Researcher: The starting design is a 68-residue minibinder, and its target is a HEAT repeat domain-containing protein from Mucilaginibacter, possibly just one domain of it.

Target: MTQLQLIQHISGFENTRFGKLRSKLKEKNFSLHELVDLTFYSDKDVANKASKILEVILFRFPESYIEDIAYLVEHVTEVKCVSCRKHYAKVLKHLTSPEVSKEIRNAVKEIDFEPIIELCFSWLRDPAMIVNVRSSAAETLFNMRHRYPWIAEALSRDMEAMMPAASPMLKAKGGYILSFLHCED

Starting design: DDEERRELEREREEILAQIEEIIEIIEDFRREPRTREERRRNRDFIRRLIRILDGLMDALDDIEERLR

Predicted structure:
Amino acid sequence: MTQLQLIQHISGFENTRFGKLRSKLKEKNFSLHELVDLTFYSDKDVANKASKILEVILFRFPESYIEDIAYLVEHVTEVKCVSCRKHYAKVLKHLTSPEVSKEIRNAVKEIDFEPIIELCFSWLRDPAMIVNVRSSAAETLFNMRHRYPWIAEALSRDMEAMMPAASPMLKAKGGYILSFLHCED
Amino acid sequence: DDEERRELEREREEILAQIEEIIEIIEDFRREPRTREERRRNRDFIRRLIRILDGLMDALDDIEERLR
């Protein structure tokens, strides 16, 4: 078994758990707006579960919730819960990815992401921020570089400055991002 | 319960090892001198490895939360 085949085998465990979550969501009749609101509730366990469910939904079938994406983007800048921030950062990375469908890309194009860009830079520049959030923020910024052209220079500068102390995962992602930014010059 | 915890710890160590292997592969491909076209193909391959790395990091995060 190759190393990549082993990795693919282990990644399959996430998919096994997803079906139960989707069924549970339908049974409770939650809307995406209600999930976003739930991420701001005072009970942190509820807020965290809501943000995790939100991530799973938007990874698996974002096209079913196109009308709710603007609401999510509008409210993500208010997230204070550390665990919720992690899930929102992954959602932002996914929704801006070139790998999403044309429908999602068109929906994202209609939304003003400038507040999100500022949020992502603040996350990336915060050395106390957990690695998963910093990594997702860097990729979100990279994904949006053609829409907001000033990102390329600022992101390149920030990534170069953080690389010496970055975790191995952030270094790998940073090196990849920098190779693209330098080639596009 | 004890068996579930031990299985989660074994799975955690397997994922950590896989993450290290993927990072090494990415660094090897990034450092290797190549033609311009080969560098472009390597960047596409590295992007796919980064997607696998993202998935492994997500799995690790879930396991660590369950072990908490």

How does the binder sit?

Modeller: All structures and binding effects here are computed, and none should be taken as an experimental measurement. The binder has two helices. From the first, Ile23 rests against target Pro168 and Ala172, and Arg30 against Gly175. From the second, Ile46, Ile50, Leu53 and Met57 cover a target patch formed by Met169, Lys173 and Tyr176. Binder Arg51, Asp54, Asp58, Asp61 and Asp62 form salt bridges nearby.

Researcher: What happens with asparagine in place of Asp62, late in the second helix?

Modeller: Predicted binding is about the same. Asp62 forms a salt bridge with target Lys52, whereas the neutral asparagine only grazes target Asn15. Binder Arg43 also loses touch with target Cys183. The bridge appears dispensable, and the starting sequence remains the working design.

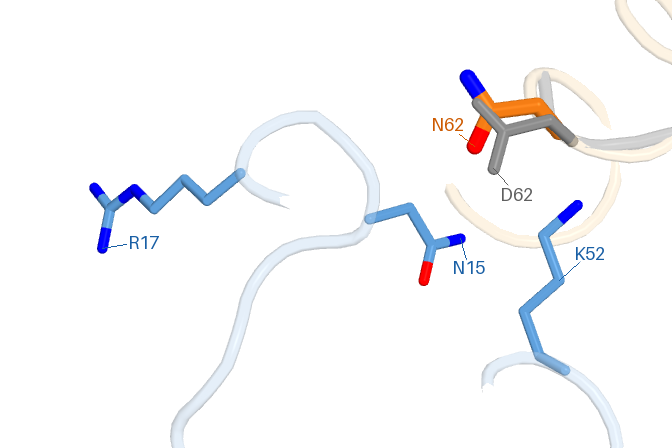
Asparagine (orange) in place of binder Asp62 (gray), with target Asn15, Arg17 and Lys52 (blue). Dashes in these pictures mark polar contacts in a single prediction; a bond that most other predictions lack is treated as absent in the text.

Researcher: And glutamine in place of Leu49, midway along that helix?

Modeller: It is expected neither to help nor to hurt, so it is left out. Neither side chain holds a lasting contact with the target. The binder does move: its Arg36 and Arg39 reach target Cys183, while Arg43 leaves that residue and Arg47 leaves target Tyr176. These gains and losses may cancel.

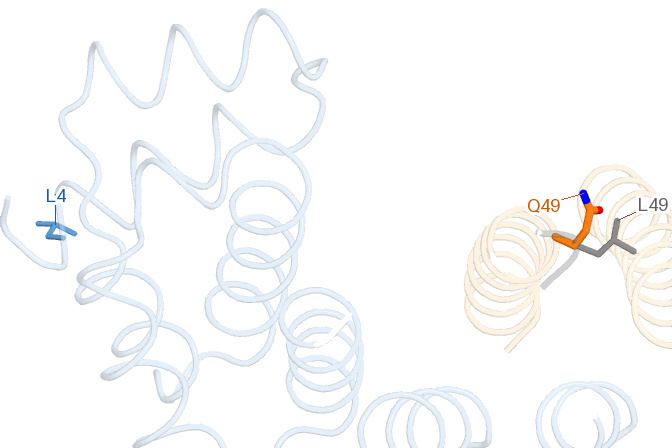
Glutamine in place of binder Leu49, shown with target Leu4.

Researcher: What about isoleucine in place of Glu11, in the first helix?

Modeller: The prediction is essentially unchanged. Charged or hydrophobic, this position stays off the interface. Elsewhere, binder Asp61 gains a salt bridge to target Lys90, and binder Arg47 loses its hydrogen bond to target Tyr176. The working design keeps Glu11.

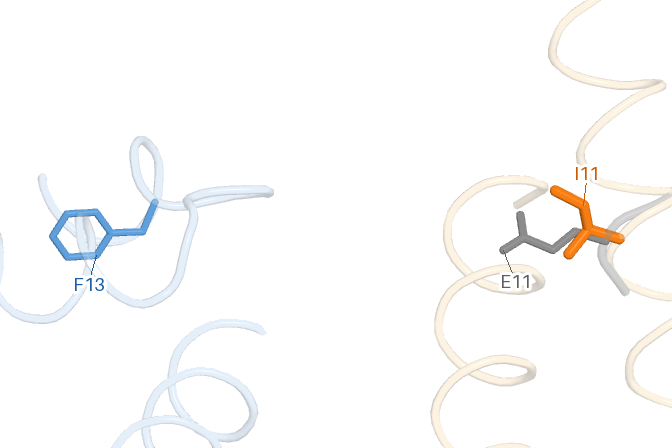
Isoleucine in place of binder Glu11, shown with target Phe13.

Researcher: Suppose the second helix has glutamate in place of Asp58.

Modeller: That design is predicted to bind worse, and Asp58 stays. The aspartate pairs with target Lys90 while lying near the negative target Glu55. Glutamate carries the same charge one carbon farther out, which might spoil the pairing or increase the repulsion. This is tentative, because the variant has no reliable placement on the target.

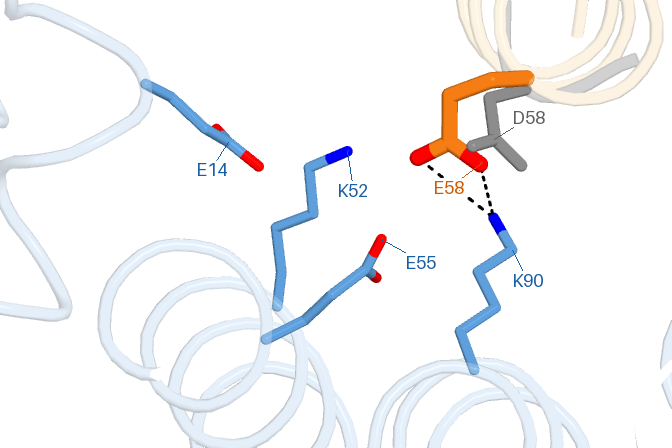
Glutamate in place of binder Asp58, with target Glu14, Lys52, Glu55 and Lys90.

Researcher: Next door, what does asparagine in place of Ala59 do?

Modeller: It makes no real difference to predicted binding and is not adopted. The binder settles differently, but neither the alanine nor the larger, polar asparagine engages the target consistently.

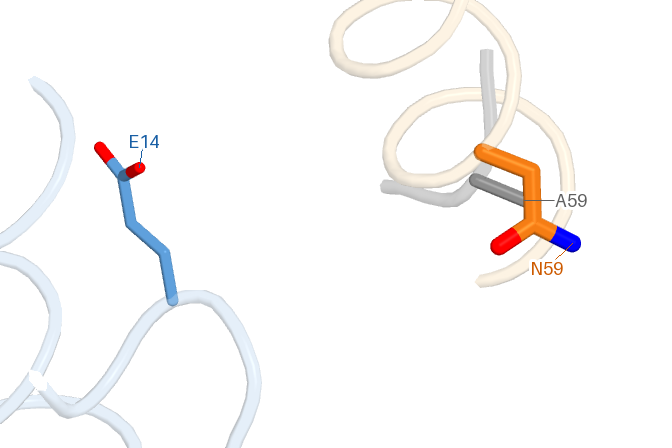
Asparagine in place of binder Ala59, shown with target Glu14.

Researcher: How about glycine in place of Met57, on the same helix?

Modeller: This design is expected to bind about as well as the working design, which keeps Met57. The methionine lies against target Met169, which glycine hardly reaches, and the bridge from binder Asp61 to target Lys86 also goes. However, binder Ile19 now meets Met169, perhaps making up for the missing side chain.

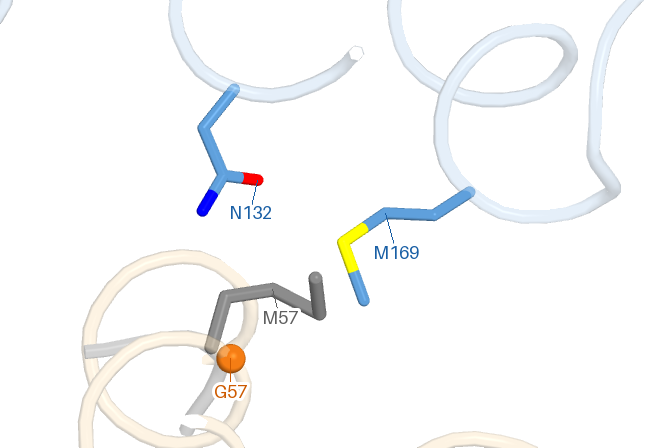
Glycine in place of binder Met57, with target Asn132 and Met169.

Researcher: Back in the first helix, what about leucine in place of Arg30?

Modeller: That is expected to help, and it enters the working design. Arginine rests against target Gly175, while leucine covers both Gly175 and Tyr176. Binder Ile23 also picks up target Met169. Glycine leaves an open spot beside the tyrosine ring, and a compact hydrophobic side chain plausibly fills it better than a long, charged one.

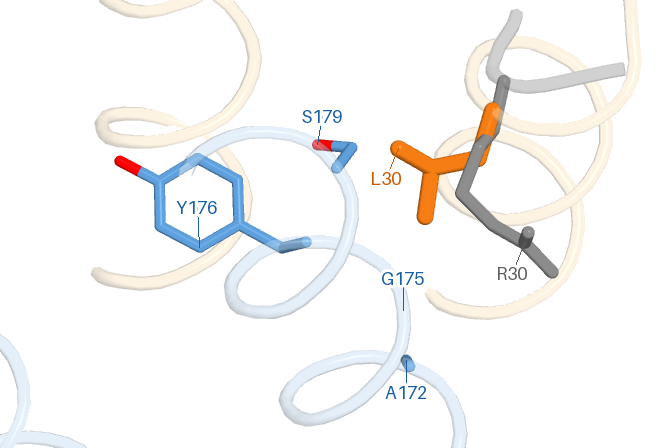
Leucine in place of binder Arg30, with target Ala172, Gly175, Tyr176 and Ser179.

Researcher: And tryptophan in place of Leu53, in the second helix?

Modeller: The design is predicted to bind far worse, so Leu53 is retained. Leucine sits against target Met169, and there may be too little room for a rigid double ring. Crowding is only an inference, since the variant's position on the target is uncertain.

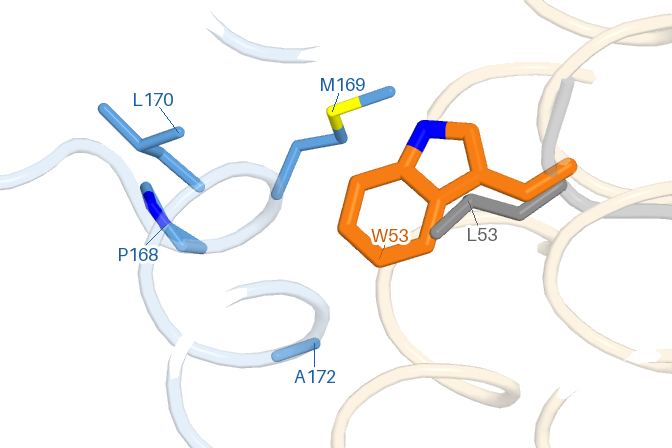
Tryptophan in place of binder Leu53, laid onto the earlier design's pose, with target Pro168, Met169, Leu170 and Ala172.

Researcher: What comes of leucine in place of Arg39, early in the second helix?

Modeller: The prediction is for better binding, and the working design now has Leu30 and Leu39. Arg39 only skims target Cys183, but leucine nestles against Ser179, Phe180 and Cys183. This largely nonpolar surface probably suits a hydrocarbon side chain better than a charged one. Binder Arg47 also gains contact with target Glu99.

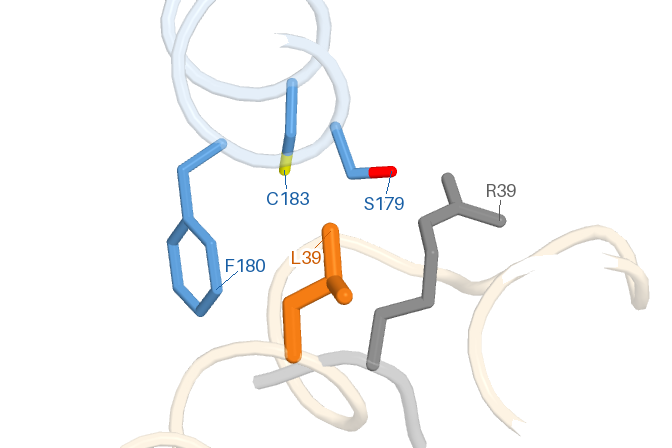
Leucine in place of binder Arg39, with target Ser179, Phe180 and Cys183.

Researcher: What about two changes in that helix together, phenylalanine in place of Arg51 and tyrosine in place of Leu53?

Modeller: The pair is expected to hurt a great deal, and neither is kept. Arg51 forms salt bridges with target Glu99 and Glu139, which phenylalanine cannot do. Tyrosine puts a ring where leucine meets target Met169, much as tryptophan does. Either change could be responsible, and the variant has no trustworthy pose to examine.

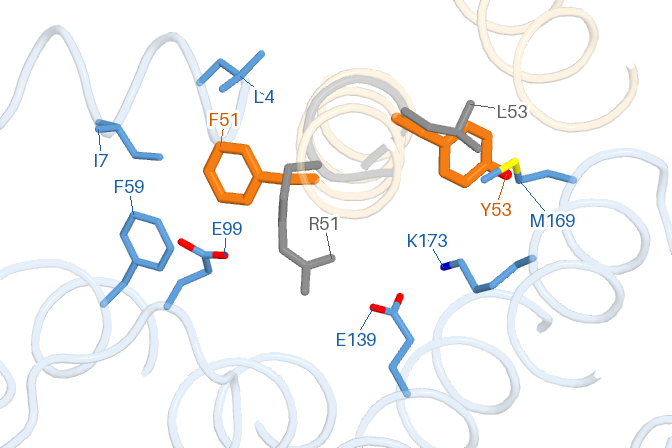
Phenylalanine in place of binder Arg51 and tyrosine in place of Leu53, with target residues including Glu99, Glu139, Met169 and Lys173.

Researcher: And isoleucine in place of Glu27 with phenylalanine in place of Arg40, one on each helix?

Modeller: This design is predicted to bind better, and both changes are carried forward. Glu27 only brushes target Lys171 and Ala172, whereas isoleucine sits against Ala172. Arg40 makes slight contact with target Phe180, whereas phenylalanine lies against Phe180 and Cys183. Each puts a hydrophobic group on nonpolar surface, but their separate contributions are unknown.

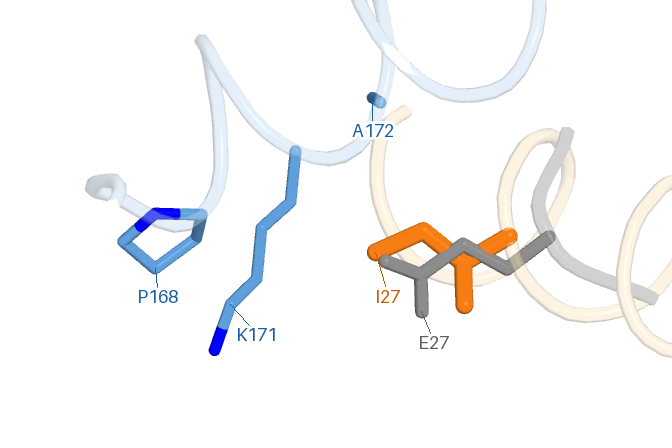
Isoleucine in place of binder Glu27, with target Pro168, Lys171 and Ala172.

Researcher: How does the second helix take lysine in place of Arg47?

Modeller: The change is expected to hurt, so the arginine stays. Arg47 lies against Glu99 in a target loop, while lysine rests on target Tyr176 instead. Both are positive, so the reach or shape of arginine's broad, flat tip may be what matters.

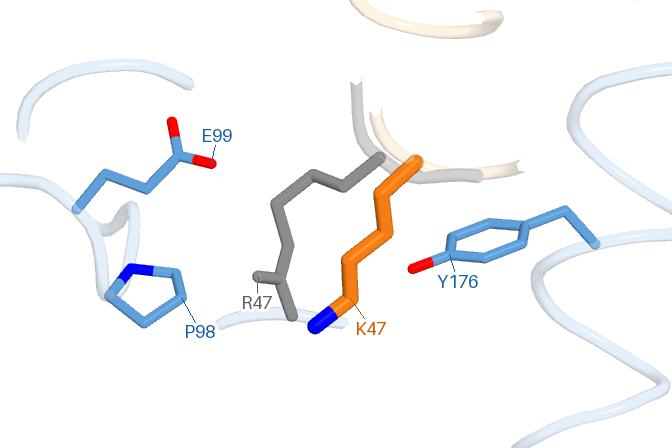
Lysine in place of binder Arg47, with target Pro98, Glu99 and Tyr176.

Researcher: And leucine in place of Ile26, in the first helix?

Modeller: Binding is predicted to be worse, and the working design keeps Ile26. Both side chains touch target Ala172. With leucine, though, binder Ile27 loses Ala172 and binder Phe40 loses target Cys183, even as binder Ile46 gains target Phe180. Moving the side chain's branch point may disturb how the surrounding residues fit.

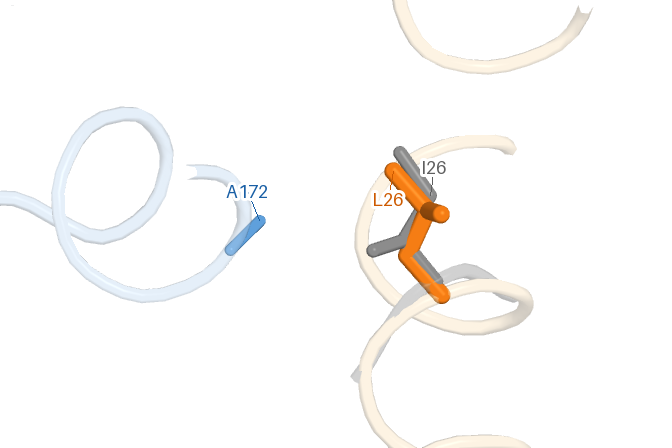
Leucine in place of binder Ile26, with target Ala172.

Researcher: What does asparagine in place of Arg51 do on its own?

Modeller: It is expected to hurt, and Arg51 remains. Although near the positive target Lys93, arginine bridges to target Glu99 and Glu139. The shorter, neutral asparagine offers only a hydrogen bond to Glu99. Binder Arg47 takes up a salt bridge with Glu99, apparently without compensating, and binder Phe40 loses target Cys183. Position 51 seems to need a long, positive side chain, which also fits the design containing phenylalanine there.

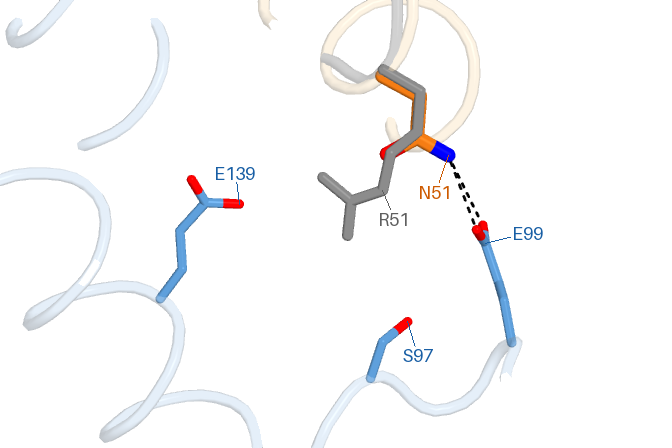
Asparagine in place of binder Arg51, with target Ser97, Glu99 and Glu139.

Researcher: What about alanine in place of Ile23, in the first helix?

Modeller: The design is predicted to bind better, and Ala23 joins the working design. Isoleucine touches target Pro168, Met169 and Ala172, while alanine keeps only Pro168. Meanwhile, binder Ile27 gains target Lys171, and binder Asp61 loses a hydrogen bond to target Asn132 but settles against Lys86. The smaller side chain may let the helix seat more comfortably, though the contacts alone do not establish that.

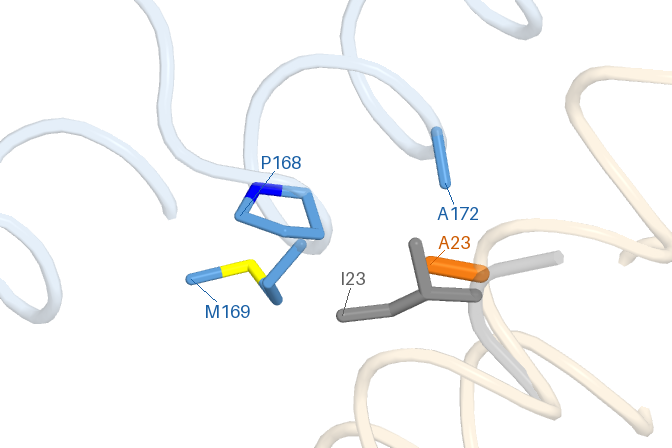
Alanine in place of binder Ile23, with target Pro168, Met169 and Ala172.

Researcher: And glutamate in place of Asp28, farther along that helix?

Modeller: No appreciable effect on binding is predicted, so Asp28 stays. The charge is preserved and neither residue maintains contact with the target. Binder Ile50 loses touch with target Lys173, at no evident cost.

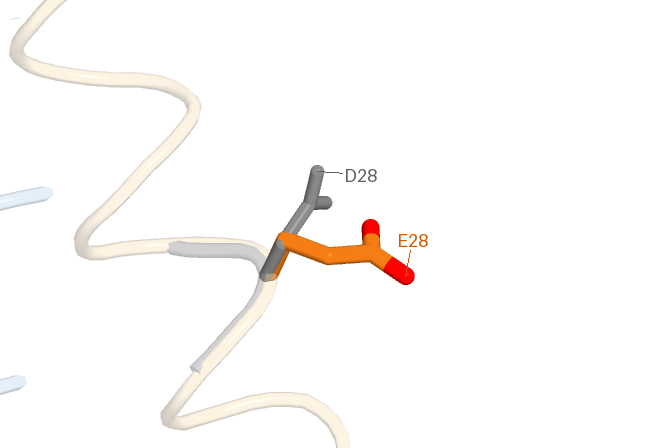
Glutamate in place of binder Asp28, with no target residue near enough to draw.

Researcher: What about arginine in place of Glu20, on the same helix?

Modeller: Predicted binding holds level, and the change is not taken up. Both side chains lean on target Pro168. Proline is uncharged, so this contact may be indifferent to the reversal of charge.

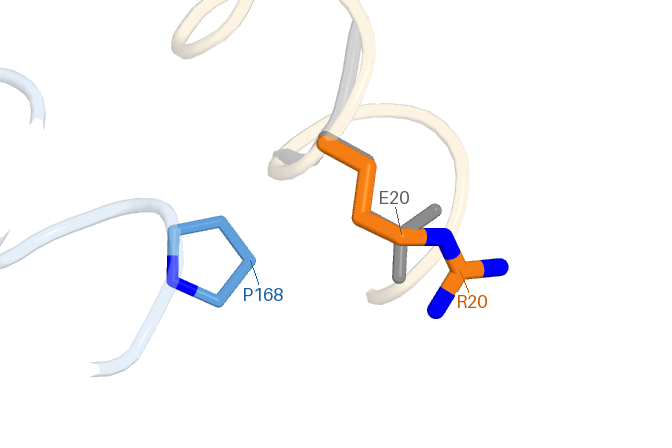
Arginine in place of binder Glu20, with target Pro168.

Researcher: Which design is best overall?

Modeller: The one with Ala23, Ile27, Leu30, Leu39 and Phe40. It is predicted to bind far better than the starting design, and its interface is modelled with confidence.

Final design: DDEERRELEREREEILAQIEEIAEIIIDFLREPRTREELFRNRDFIRRLIRILDGLMDALDDIEERLR

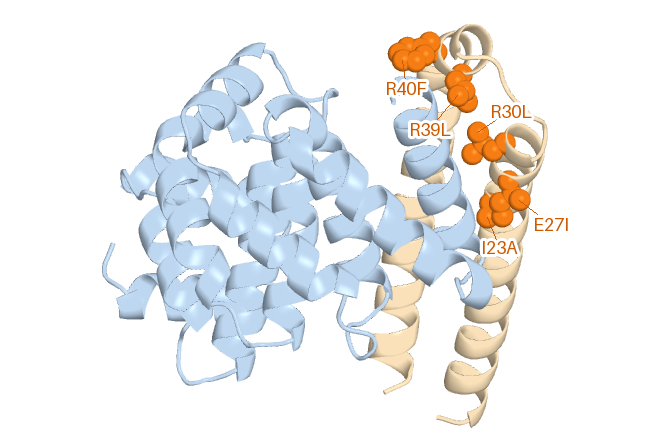
The whole final complex, with the target pale blue, the binder pale orange and the side chains that differ from the start as orange spheres.

Researcher: So what does this target want from a binder?

Modeller: The predictions favor hydrophobic coverage of the target's helical surface from Pro168 to Cys183. That means leucine at binder position 30 against target Gly175 and Tyr176, and leucine at 39 against Ser179, Phe180 and Cys183. Isoleucine at 27 and phenylalanine at 40 are favored as a pair, while binder Ile46 and Ile50 continue to cover target Tyr176. Shape matters too: the predictions prefer small alanine at 23, isoleucine at 26, and leucine at 53 against target Met169.

Beside that patch, they favor arginine at binder position 51 for target Glu99 and Glu139, arginine at 47 near Glu99, and aspartate at 58 for target Lys90. Binder Asp54 bridges to target Lys93 and Lys173, though no design tests it. The changes at binder positions 11, 20, 28, 49, 57, 59 and 62 are predicted to matter little. The predictions argue against bulky rings at 53, removing the charge at 51, and assuming that a similar side chain will serve at 26, 47 or 58.